Designing a minibinder against a DUF721 domain-containing protein

The target is a DUF721 domain-containing protein from a Planctomycetota bacterium.

Target sequence: MEHIGRYLRRVVRRQRRQDIAQGILEDLLEKENIHANVTSLRGETLYLAVATQQERSLLEGFFKERLLTALREGGLMVAEIRVRVRRKR

Starting binder sequence: MSERERKNRELLERYIEALRESLERYKAEGRSIEPKLEMFRSIMRARFADNPAVLADAERKLEEFRREFGS

The predicted pose of the binder on its target:
Amino acid sequence: MEHIGRYLRRVVRRQRRQDIAQGILEDLLEKENIHANVTSLRGETLYLAVATQQERSLLEGFFKERLLTALREGGLMVAEIRVRVRRKR
Amino acid sequence: MSERERKNRELLERYIEALRESLERYKAEGRSIEPKLEMFRSIMRARFADNPAVLADAERKLEEFRREFGS
Repeated sequence: MEHIGRYLRRVVRRQRRQDIAQGILEDLLEKENIHANVTSLRGETLYLAVATQQERSLLEGFFKERLLTALREGGLMVAEIRVRVRRKR
Repeated sequence: MSERERKNRELLERYIEALRESLERYKAEGRSIEPKLEMFRSIMRARFADNPAVLADAERKLEEFRREFGS
């Protein structure tokens, strides 16, 4: 069905952008021992989740500009990064 | 020396490089560097709490940067 094909292509395209962002994030941050997951990419805002407040502070305070630059070089027009700490029990 | 300690020292060197980039930017913008140094210090104390040798290196670098960047 034509509608199903168009829907699947849109879903794949959205997933591809988030996968690209996740790969860039992992390549940049692996050696920094910062583990962040993309939770969404909406418009020009990339949303990330990390496990600890220290990781959030490192990302926001010291690695944000590097990440924005890497994302732009990877073809993602991201203007803002928002980082949240996942709650653990 | 353990592999864990060697990895921690390498990690510290990478964080110090990132700190230097931030301090150079702040100085170029005429912004106070003290909040950035204090933030970095707090993070290093939390991440390397069980490695006093690495913490001593971090504190030495912070002192060096305070002199170099005029604060």

All structures and binding outcomes described here are computed predictions, not measurements.

The first candidate, bearing A18V, was predicted to perform far below the starting design, which remained the baseline. A18, in the binder's first helix, had rested against target F63, and with valine there the complex could not be modelled with confidence. Valine adds two methyl groups close to the backbone, which may have fitted poorly among these particular neighbours, but the contacts did not establish a cause.

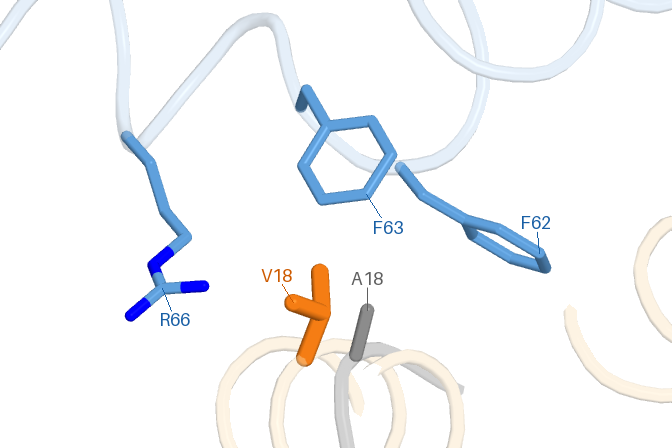
A18V is shown near target F62, F63 and R66, with the old side chain gray, the new one orange and target residues blue. Each close-up shows one of several predicted models, with close polar atoms joined by dashes; the description keeps to bonds found in a majority of the models.

In the modelled complex, E17D+E21R+R25L bound far less favorably than the baseline and had no reliable placement. On the first helix, E17 and R25 had only grazed target R66 and E65, respectively, whereas E21 had formed a salt bridge with target R66. Putting arginine opposite arginine would turn attraction into repulsion. That was a plausible cause, though the three edits could not be separated.

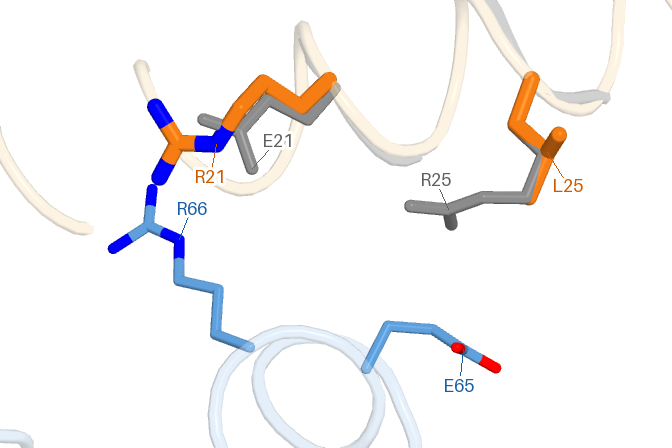
E21R and R25L are overlaid on the baseline's pose near target E65 and R66.

The predicted effect of A18L+S22G+R25Q was strongly unfavorable, and the binder's position became uncertain. Binder A18 had lain against target F63 and S22 against target F62, with R25 at the fringe near target E65. Leucine needs much more room than alanine, while glycine removes the side chain and tends to loosen a helix. Either could have disturbed the fit around the two rings.

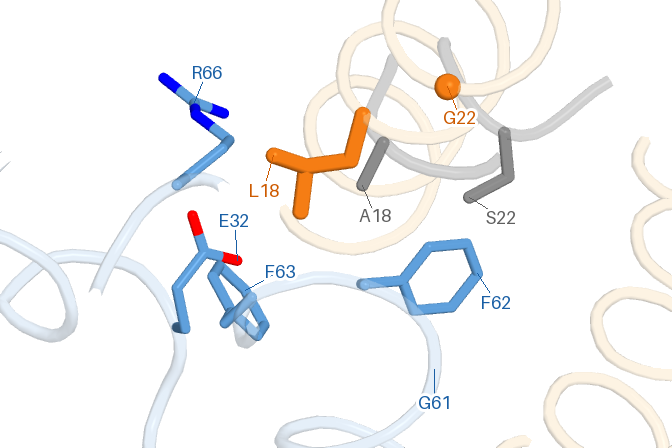
A18L and S22G are shown with target E32, G61, F62, F63 and R66.

With S22N, the interaction was predicted to gain strength, and this candidate became the baseline. Serine had simply rested against target F62. Asparagine kept that contact and added a hydrogen bond to the F62 backbone, probably because its amide reaches farther than serine's hydroxyl. Binder R25 also settled against target E65, so one edit had brought in contacts at two positions.

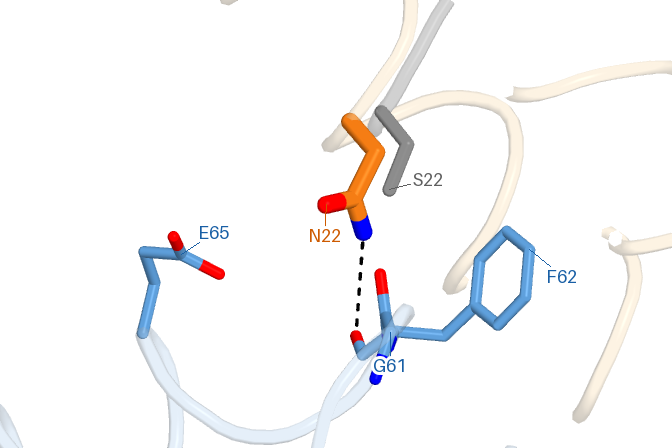
S22N is shown with target G61, F62 and E65.

For R25V, the forecast was worse binding than the new baseline. Arginine had leaned on target E65, but valine made no lasting contact with the target. A short, uncharged side chain probably could neither span the gap nor complement the glutamate's negative charge, and R25 was retained.

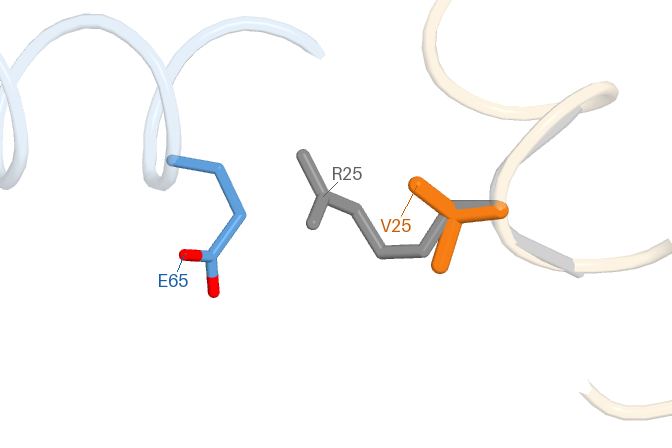
R25V is shown beside target E65.

The binder bearing Y15M+R25H+M39R fell far short of the baseline in the prediction, with no dependable pose. Y15, on the first helix, had hydrogen-bonded to the backbone of target E32 and packed against target E32, L58 and F63. Methionine has neither its ring nor its hydroxyl. Meanwhile, histidine shortened the side chain facing target E65, and arginine brought a charge to the second helix where M39 had covered target G61 and F62. Any of these could have contributed.

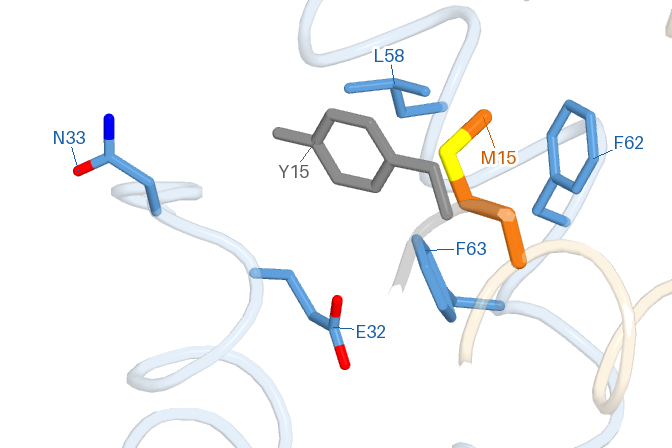
Y15M is shown with target E32, N33, L58, F62 and F63.

When modelled with the target, E17D+E21K+R47G bound much less favorably and could not be placed reliably. Binder E17 had been a marginal neighbour of target R66, but lysine at 21 replaced a salt bridge to that residue with a like charge. R47, which only brushed target N33 and Q54 in this baseline, gave way to a glycine that might weaken the second helix. Both candidates with a positive charge at 21 had now fared badly, although each carried other edits.

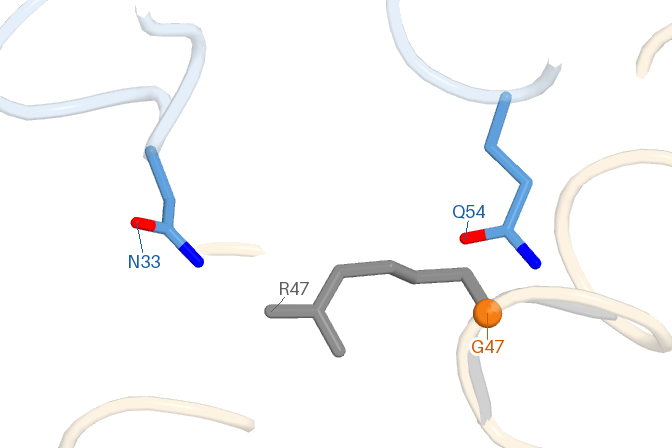
R47G is overlaid on the baseline's pose near target N33 and Q54.

The computed effect of R25M was unfavorable, so the baseline kept its arginine. Methionine was long enough to pack against target E65, just as arginine had. Taken with R25V, this suggested that reaching the glutamate was not sufficient and that the positive charge helped, even though no salt bridge was seen there.

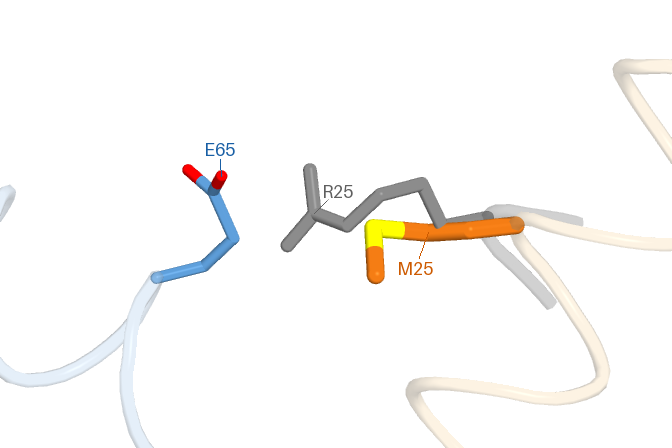
R25M is shown beside target E65.

The I43F candidate was predicted to lose much of the baseline's binding strength, and its docking was uncertain. From the second helix, I43 had fitted against target S57, L58 and F62. Phenylalanine is also hydrophobic, but its large, rigid ring probably did not fit the space. A nonpolar surface constrains a side chain's shape as well as its chemistry.

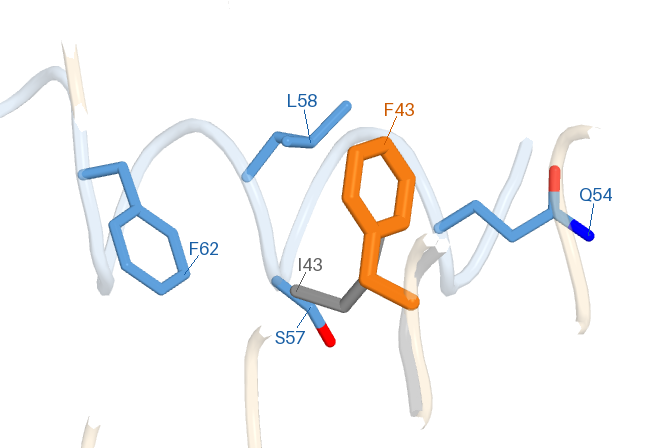
I43F is overlaid on the baseline's pose among target Q54, S57, L58 and F62.

R14Q came out as likely to bind far worse, with no convincing arrangement of the two proteins. R14, on the first helix, had packed against target K31 and E32 and formed a salt bridge with E32. Glutamine removed a like charge from beside K31, but it also gave up the salt bridge and some reach. What arginine contributed apparently outweighed any repulsion from the lysine.

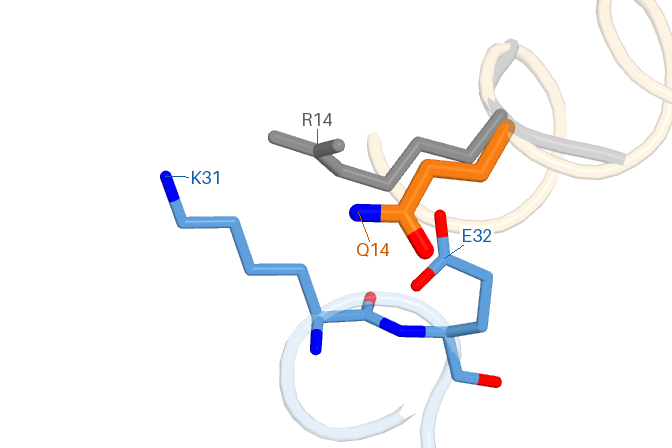
R14Q is overlaid on the baseline's pose beside target K31 and E32.

A binder carrying E17A+N22D+A46G was predicted to underperform the baseline by a wide margin and lacked a trustworthy pose. Aspartate resembles asparagine in shape but cannot ordinarily donate a hydrogen bond, so it probably could not reproduce the link from N22 to the backbone of target F62. The candidate also lost the methyl group that binder A46 had laid against target Q54, and the acid at 17 near target R66. The cost of each edit remained unknown.

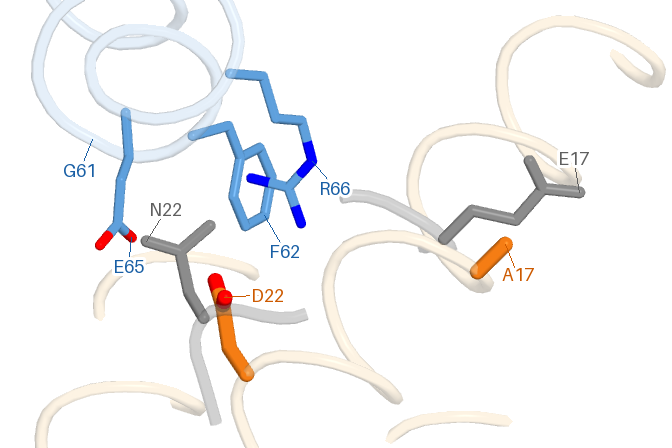
N22D and E17A are shown with target G61, F62, E65 and R66.

In the computed complex, E17H+R25E+F40M bound far less favorably than the baseline, without a well-defined position. Glutamate at 25 put a negative charge where arginine had met target E65. On the second helix, flexible methionine replaced the ring that F40 had set against target F62. Both seemed likelier causes than the change to E17, which had scarcely reached target R66, but none was tested alone.

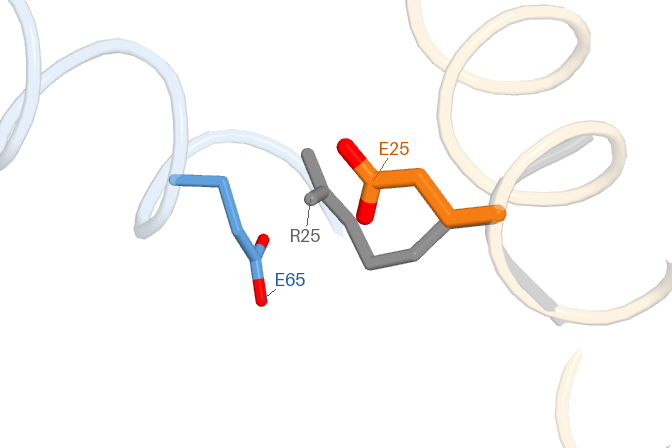
R25E is overlaid on the baseline's pose beside target E65.

The predicted effect of A18V+M39L+I43V was favorable, and all three edits were carried into a new baseline. Where binder A18 had touched only target F63, V18 packed against target F62, F63 and R66. The second helix made fewer contacts: L39 kept target F62 but let go of G61, and V43 kept target L58 but released S57 and F62.

A18V had done very poorly by itself in the starting design, so its effect evidently depended on its surroundings, which now also included N22. Perhaps the more compact side chains at 39 and 43 let the binder settle in a way that accommodated valine. The gain could be credited only to the combination.

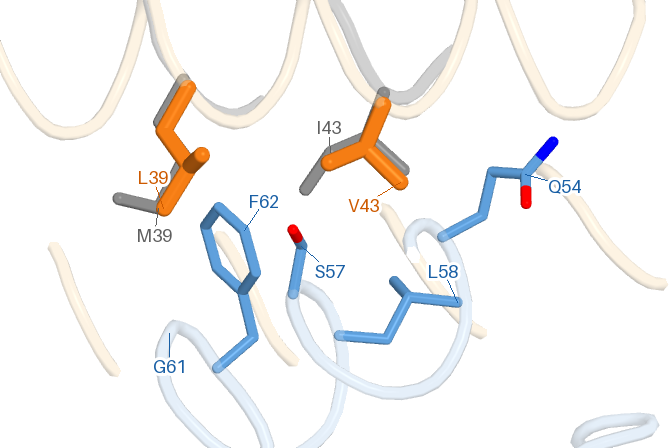
I43V and M39L are shown with target Q54, S57, L58, G61 and F62.

With Y15W, the modelled interaction lost strength against that baseline. Tryptophan preserved tyrosine's hydrogen bond to the backbone of target E32 and its packing on target E32, L58 and F63. Elsewhere, however, binder R47 lost the hydrogen bond it had been making to the backbone of target N33. The larger ring may have shifted the neighbouring fit while keeping its own partners, and Y15 stayed.

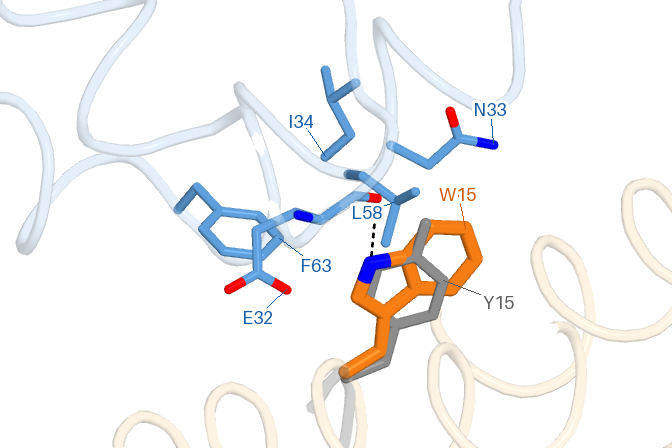
Y15W is shown with target E32, N33, I34, L58 and F63.

The outlook for E17L+L19V+E21D was much worse binding, and the predicted placement was unreliable. Aspartate kept the charge of binder E21 but was one carbon shorter, possibly too short for the salt bridge with target R66. Valine likewise had less reach than L19, which had packed on target F62, and leucine removed the acid at 17 on the edge of the site. Shortening two contacting side chains could explain the result, though no edit was isolated.

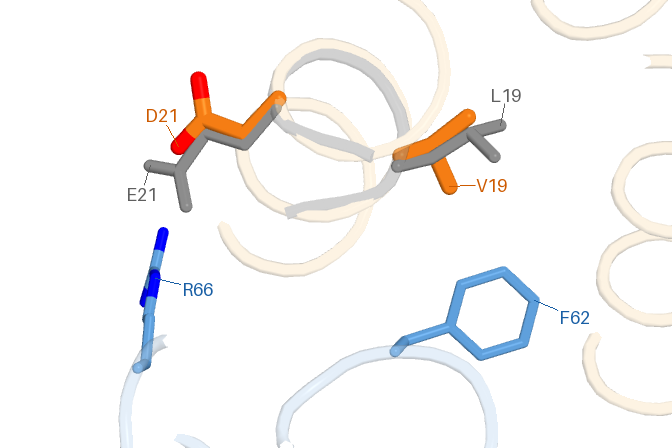
E21D and L19V are overlaid on the baseline's pose near target F62 and R66.

The binder bearing K36H was predicted to do far worse than the baseline. K36, on the second helix, had lain along target F62 and hydrogen-bonded to the backbone of target G61. Histidine kept the packing but lost the bond. Across the interface, binder Y15 gained contact with target F62 while losing target L58 and its hydrogen bond to target E32, and binder L11 came away from target N33. Lysine's long reach to the backbone may have helped hold the whole binder in register.

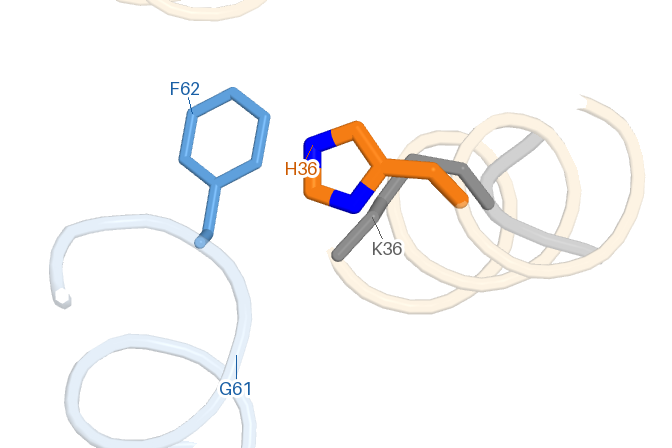
K36H is shown with target G61 and F62.

Modelled against the target, V43T bound far less favorably than the baseline and found no secure pose. Threonine is nearly the same shape as valine, with a hydroxyl in place of one methyl group. Since V43 had packed against target L58, the likely penalty was burying a polar group against a nonpolar side chain. Together with I43F, this suggested that position 43 needed to be both compact and hydrophobic.

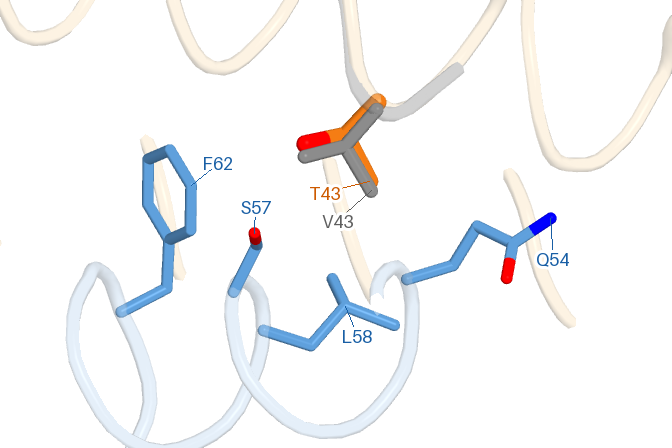
V43T is overlaid on the baseline's pose among target Q54, S57, L58 and F62.

The best design overall was therefore the starting binder with A18V+S22N+M39L+I43V. It was predicted to bind far better than the start, with a confidently modelled interface.

Final binder sequence: MSERERKNRELLERYIEVLRENLERYKAEGRSIEPKLELFRSVMRARFADNPAVLADAERKLEEFRREFGS

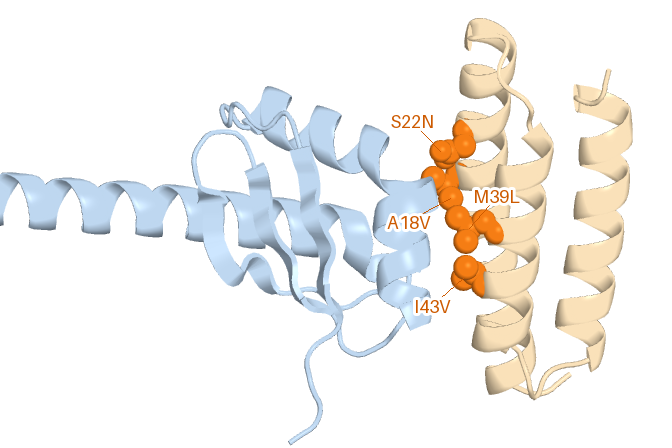
The final complex is shown with the target pale blue, the binder pale orange and the side chains that differ from the start as orange spheres.

The predictions favor a binder that covers the target's hydrophobic patch of L58, F62 and F63 with closely fitted side chains. Target F62 was the hub, contacted by binder V18, L19, N22, K36, L39 and F40. Binder Y15 spanned target L58 and F63, and V43 also rested on L58. Valine at 18 was favored only alongside N22, L39 and V43, so these positions are best considered together.

Around that patch, the predictions favor side chains able to hydrogen-bond to the target's backbone: tyrosine at 15 to E32, asparagine at 22 to F62, lysine at 36 to G61 and, less consistently, arginine at 47 to N33. At the rim they favor complementary charges, with arginine at 14 by target E32, arginine at 25 by target E65 and glutamate at 21 paired with target R66. Binder L11, against target E32 and N33, and A46, against target Q54, completed the edges.

The single edits argue against an aromatic or polar side chain at 43, a larger ring at 15, histidine at 36 and loss of the positive charge at 14 or 25. More tentatively, because the evidence came from combined edits, the predictions also discourage like charges facing target E65 or R66, glycine in the contacting helices, an acid at 22 and shorter side chains at 19 and 21.